# Designing a minibinder against an aminoglycoside nucleotidyltransferase

The target is an aminoglycoside nucleotidyltransferase from Actinomycetes, a type of enzyme that inactivates aminoglycoside antibiotics. Its site combines exposed aromatic side chains, several acidic ones and accessible stretches of backbone.

Target sequence: MHTHMSELEVMTILDRLEGAGVTPWIDGGWGVDALLGRQTRAHGDLDIVIEQHQETAARVVLAQEGFAEVPMWFSTAVHTVWHHDDGRALDLHVVVLDEEGGGVYGDEGVYPAEGFEGRGTIGGRKVRCISAPVQIEFHRGYEERPQDRHDVLLLCQAFDLDIPNEYRN

Starting 71-residue binder: MSEALRRIREAVERLGGRYAVLFKRGFPEVTVMLKPKAEIGDPSVPPILLKVDEDDEDSIQAVIAEIEALQ

Predicted complex (target, then binder):
């Protein structure tokens, strides 16, 4: 069984999504490595953010690629978890862009507009990703696991951003 | 984990471990999702959603008070 999403697997699903007219922003750990321009660690899943009007097409692509939605107790209309029998995993996040460019995330909040300005690479391929400042803010609400510290410190160094207090000595 | 969210998690733990908790970051607020562990597998029971502003002590205390009311 797979225990992570490889670079090739990520690039494959992104190609399929783009071919169906879906252009995601890469979030989570793969989004961090995309911003850094290289894979810095193994990632257990892929997080993507899409606009609501592309959701139907995205769900068709995921199903065609063999992913099935797995209801989790925390799943909502805008956050669904998708698993493949071979162990690949993907979290789908759905937003509606408002007049200010913010991403309204159901009843769970709003992604700041500057979050959608992120650009990076995976395997040399240009991708859209959640921006470094917004990624860092997202890490402030989570447990400080070793991978979270790894990601935050690398982003702060690469983008010359202040290290949040909870990640300082 | 921010100090605010640590305090909230501790409040949930004081409910005797009966609740699962998950934090979902939004802007400007964090959504605190709670569900009784006994009902985790029942999709007809929606999770409880609470909103907290990590930078607002009154917001933090209001969420903690709501959690304590679940006792």
């Amino acid at each position: 069984m797979h225990t992570h999403m490889s670079e090739l697997e990520v690039m494959t699903i992104l190609d399929r999504l783009e071919g169906a007219g879906v252009t995601p922003w890469i979030d989570g750990g793969w989004g961090v490595d995309a911003l850094l321009g290289r894979q810095t660690r193994a990632h257990g899943d892929l997080d993507i953010v899409i606009e609501q009007h592309q959701e139907t097409a995205a769900r068709v692509v995921l199903a065609q690629e063999g992913f099935a939605e797995v209801p989790m107790w925390f799943s909502t209309a805008v956050h669904t978890v998708w698993h493949h029998d071979d162990g690949r995993a993907l979290d789908l996040h759905v937003v509606v862009l408002d007049e200010e460019g913010g991403g309204v995330y159901g009843d769970e909040g709003v992604y700041p507009a500057e979050g959608f300005e992120g650009r990076g690479t995976i395997g040399g391929r240009k991708v859209r990703c959640i921006s470094a400042p917004v990624q860092i803010e997202f890490h402030r609400g989570y447990e400080e696991r070793p991978q979270d510290r790894h990601d935050v410190l690398l982003l702060c160094q690469a983008f010359d951003l202040d290290i949040p207090n909870e990640y300082r000595n | 984990m921010s100090e605010a969210l640590r305090r909230i998690r501790e409040a949930v733990e004081r409910l005797g471990g009966r609740y699962a908790v998950l934090f979902k970051r939004g802007f400007p607020e964090v959504t605190v999702m709670l569900k009784p562990k006994a009902e985790i597998g029942d999709p007809s029971v929606p999770p409880i959603l609470l909103k907290v502003d990590e930078d607002d002590e009154d917001s933090i205390q209001a969420v903690i008070a709501e959690i304590e009311a679940l006792q």

The binder's N-terminus lies along target R140 to E143, its first two strands cover target W73 and F74, and its K24 pairs with target E108. All structures and outcomes here are model predictions, so experiments could tell a different story. Each variant is compared with the template, the best design up to that point.

## S2T

Binder S2, in the N-terminal loop, shares a backbone hydrogen bond with target R140. The threonine variant is a better predicted binder and becomes the template.

T2 keeps that bond and also rests against R140, probably helped by its extra methyl group. Salt bridges appear from binder R9 to target E143 and binder R25 to target E137, so the benefit may not be entirely local.

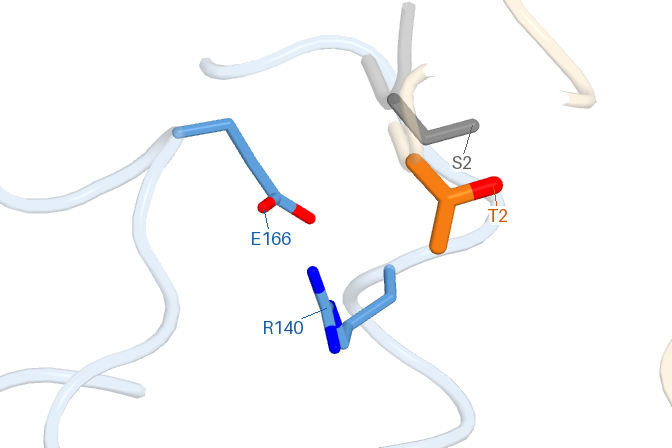
S2T near target R140 and E166, with the old side chain gray, the new one orange and target residues blue. Each close-up shows one of several predicted models, with close polar atoms joined by dashes; the text goes by what most predictions agree on, which may be fewer bonds.

## T31E

Binder T31, on strand 2, only grazes target D107 and E108. Glutamate leaves predicted binding about the same, and threonine stays.

E31 lies against E108, bringing like charges together. The added contact and the repulsion may offset each other.

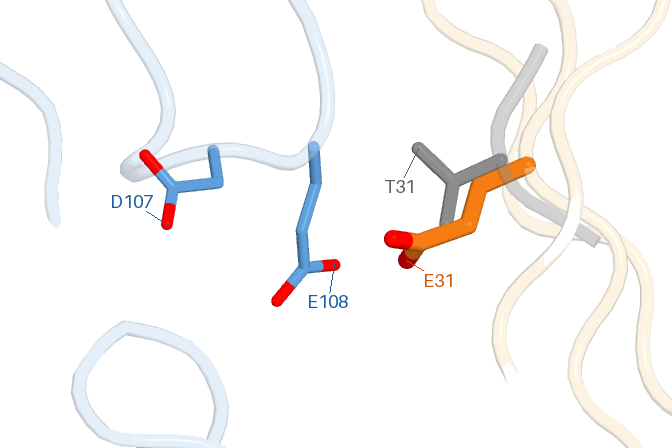
T31E with target D107 and E108.

## A20Q

On strand 1, binder A20 sits against target W73. The predicted effect of glutamine is neutral, so it is not adopted.

Q20 meets the same ring, and its amide finds no new partner.

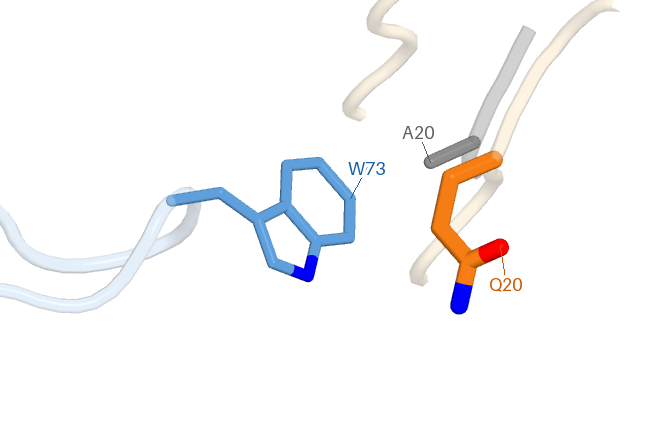
A20Q with target W73.

## L49R

Binder L49, on strand 3, has no consistent contact with the target. Arginine is predicted to boost binding and joins T2 in the template.

R49 forms a salt bridge with target E108, while binder K24 loses its own. Binder T31 now hydrogen-bonds to E108, and binder P47 meets target W73. A long, positive side chain plausibly suits this acidic patch as leucine cannot.

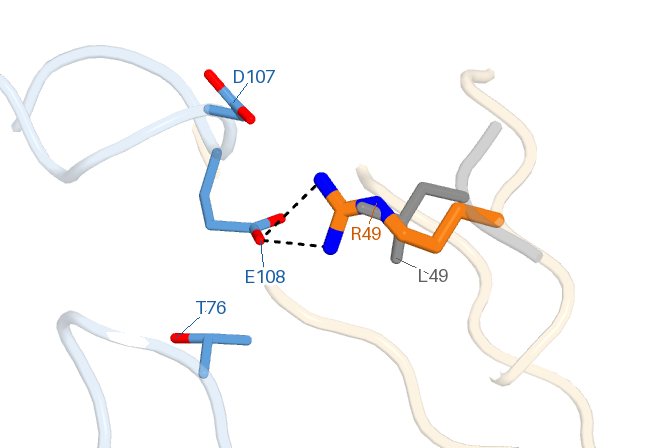
L49R with target T76, D107 and E108.

## A20V

Binder A20, still against target W73, is next replaced by valine. Predicted binding hardly moves, and alanine remains.

V20 also contacts W73. Since alanine, glutamine and valine fare alike, extra bulk seems to add little here.

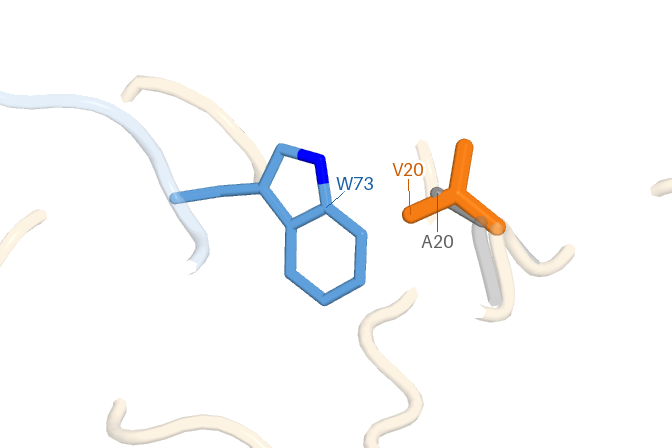
A20V with target W73.

## G26Y

Binder G26, in the loop after strand 1, just brushes target E108 and G109. The predicted effect of tyrosine is positive, and the template now carries T2, Y26 and R49.

Y26 nestles against target Y105, E108, G109, Y111 and F138. Its ring probably covers a partly aromatic surface that glycine leaves bare. Nearby, binder K24 regains its salt bridge to E108 but loses a hydrogen bond to target H79, and binder R25 loses its packing against target E137 and F138.

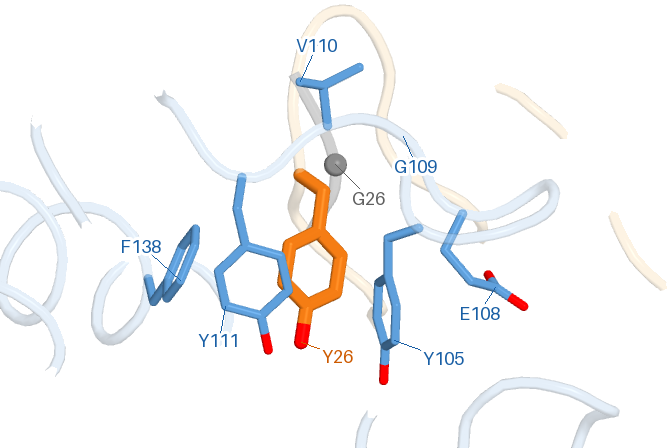
G26Y with target Y105, E108, G109, V110, Y111 and F138.

## L5S

In helix 1, binder L5 makes only glancing contact with target R140 and G141. The serine variant is a far poorer predicted binder, so leucine stays.

S5 still skims G141, and the salt bridge from binder R6 to target E144 disappears. Direct contacts hardly explain so large a drop. Leucine may help anchor the helix to the rest of the binder, a job ill suited to a small polar residue.

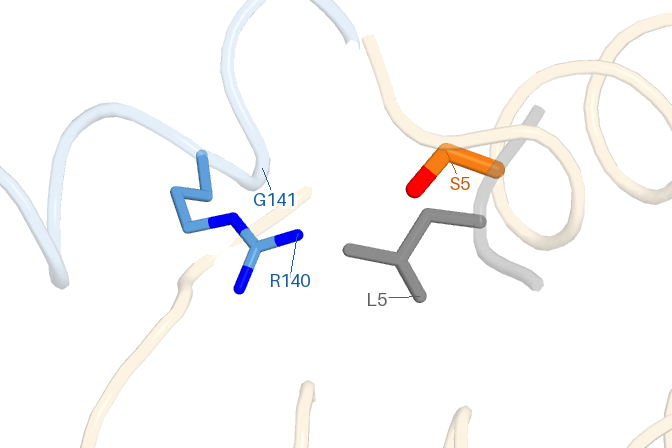
L5S with target R140 and G141.

## V21F

Binder V21, on strand 1, scarcely reaches target W73. Phenylalanine is predicted to diminish binding sharply and is discarded.

F21 is no more engaged with W73, while binder F27 loses contact with target P112. Strand side chains alternate in direction, so position 21 probably points away from the face bearing A20 and L22, and a large ring may crowd the binder's interior.

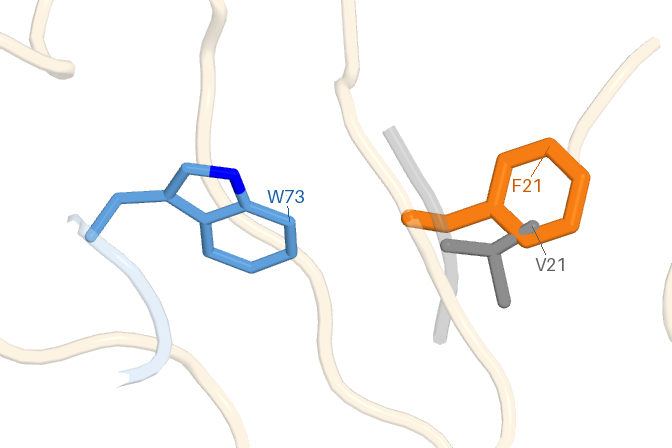
V21F with target W73.

## R25K

Binder R25, on strand 1, forms a salt bridge with target E137 and a hydrogen bond to its backbone. It also lies against target G141 and the like-charged R140. With lysine, predicted binding is essentially unchanged, and the template keeps arginine.

K25 preserves the salt bridge and rests against all these residues. The backbone hydrogen bond is lost, which suggests it is dispensable.

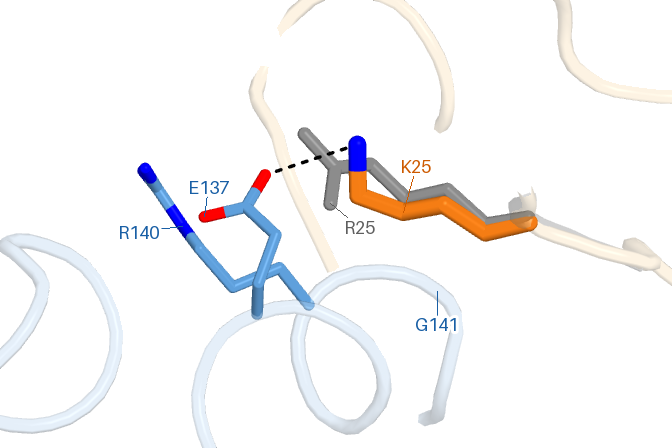
R25K with target E137, R140 and G141.

## P47F

Binder P47, in the loop before strand 3, leans on target W73. Phenylalanine has a strongly negative predicted effect, so proline is retained.

F47 reaches both W73 and target F74, but binder M33 loses W73, binder K24 loses its hydrogen bond to the F74 backbone, and binder M1 loses its packing against target E143. The ring may displace its neighbors, or the loop may need proline's rigidity.

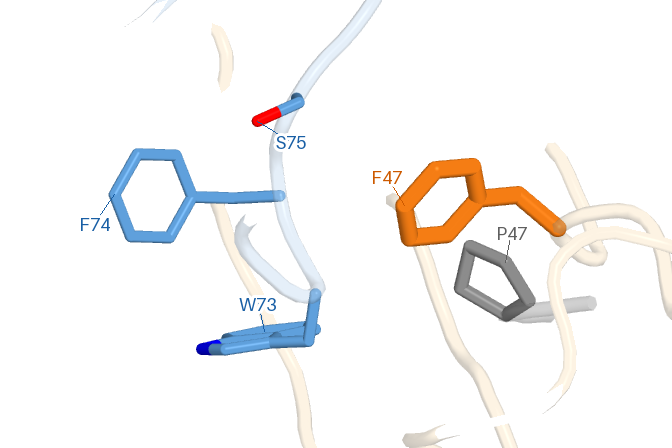
P47F with target W73, F74 and S75.

## F23M

On strand 1, binder F23 has only marginal contact with target G141. The methionine variant is a poorer predicted binder and is set aside.

M23 lightly touches G141 and target Y142. Next door, binder K24 loses its hydrogen bond to the target F74 backbone and its packing against target E108. The rigid ring may help hold this strand in place.

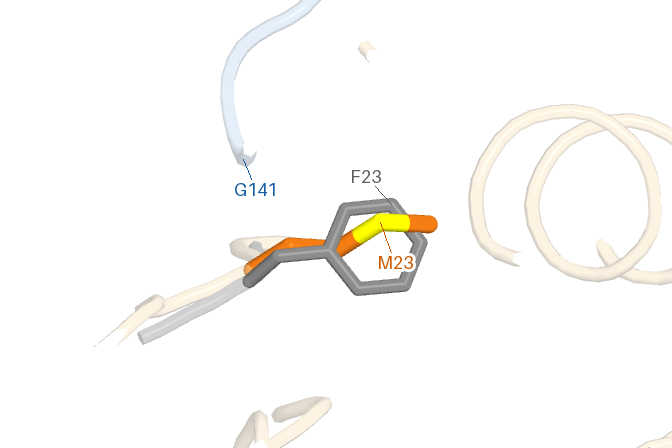
F23M with target G141.

## E29D

Binder loop residue E29 sits at the fringe of the site, grazing target E108. Aspartate makes no appreciable difference to predicted binding, and glutamate stays.

D29 is just as peripheral, which probably explains why shortening the side chain matters little.

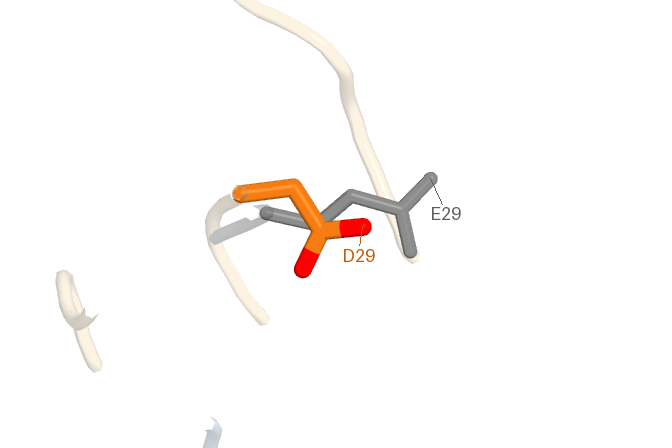
E29D, with no target residue close enough to be drawn.

## R6V

Binder R6, in helix 1, forms a salt bridge with target E144. The predicted effect of valine is negligible, and the template is unchanged.

V6 has no lasting target contact. The salt bridge apparently contributes little, as is common for ion pairs exposed to water, so its loss is unlikely to account for the L5S result.

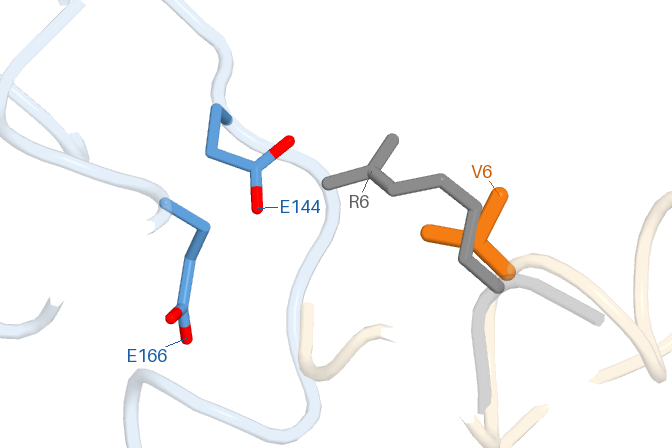
R6V with target E144 and E166.

## F27G

Binder loop residue F27 rests on target P112 and shares a backbone hydrogen bond with target V110. Glycine is predicted to diminish binding, so phenylalanine is kept.

G27 only skirts V110 and target F138, and binder Y26 takes over the backbone bond. The likely costs are the lost ring contact with P112 and a more flexible loop.

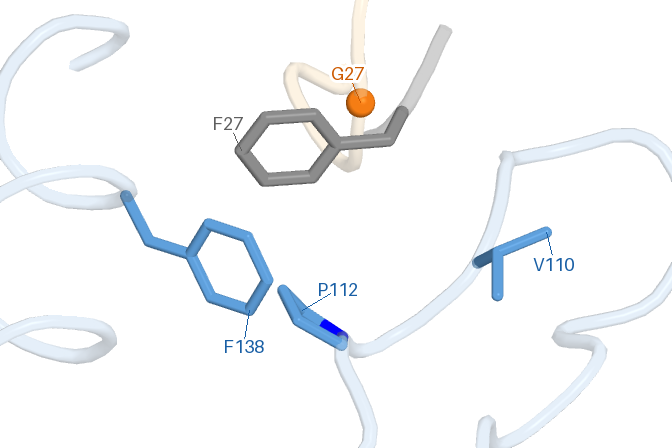
F27G with target V110, P112 and F138.

## L22I

Binder L22, on strand 1, lies against target W73 and F74. The isoleucine variant is a comparable predicted binder, and leucine remains.

I22 touches both rings, suggesting that either branched hydrophobic side chain fits.

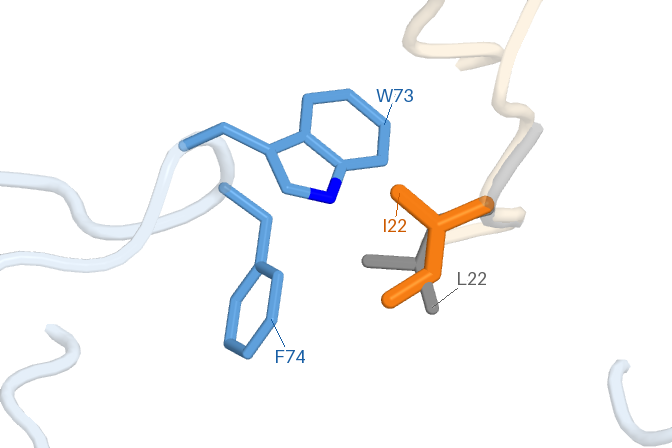
L22I with target W73 and F74.

## R25A

Binder R25, paired with target E137 and lying against target R140 and G141, is now shortened to alanine. The predicted effect is negative, so arginine stays.

A25 contacts R140 and hydrogen-bonds to it through its own backbone, but loses the E137 salt bridge and the G141 contact. New packing of binder F27 against target E137 and F138 evidently does not compensate. Because lysine is tolerated, a long, positive side chain seems to be what matters.

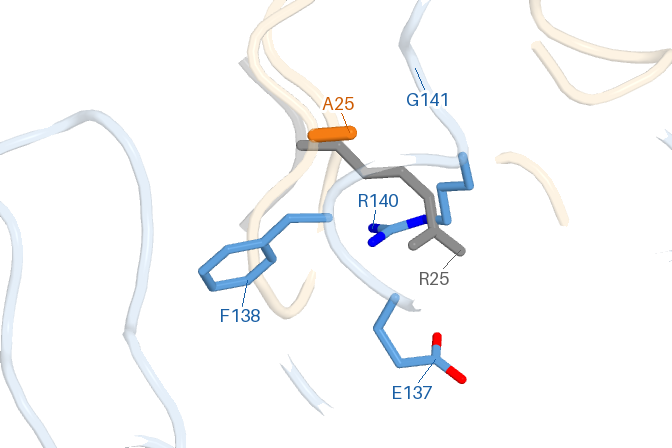
R25A with target E137, F138, R140 and G141.

## The resulting design

The best design overall carries S2T, G26Y and L49R. It is a far better predicted binder than the start, and its interface is modelled with confidence.

Final sequence: MTEALRRIREAVERLGGRYAVLFKRYFPEVTVMLKPKAEIGDPSVPPIRLKVDEDDEDSIQAVIAEIEALQ

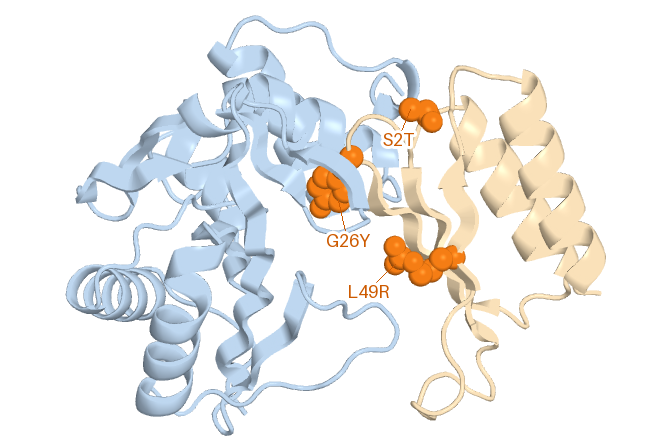
The final complex, with the target pale blue, the binder pale orange and side chains that differ from the start as orange spheres.

## What the predictions favor

The predictions favor aromatic rings in the binder's loop: tyrosine at 26 against target Y105, Y111 and F138, and phenylalanine at 27 against target P112. They also favor positive side chains facing the target's glutamates, with arginine at 49 for E108 and arginine or lysine at 25 for E137. Threonine is preferred to serine at 2, beside target R140.

Target W73 and F74 accept leucine or isoleucine at binder position 22, while enlarging position 20 brings no predicted gain. Positions 6, 29 and 31 tolerate the mutations tried, although none improves on the template.

The changes to avoid are bulky rings in place of binder V21 or P47, serine at L5, methionine at F23, and stripping back the side chains at 25 or 27. Binder L5, V21 and F23 hardly contact the target, yet appear to matter by supporting the residues that do.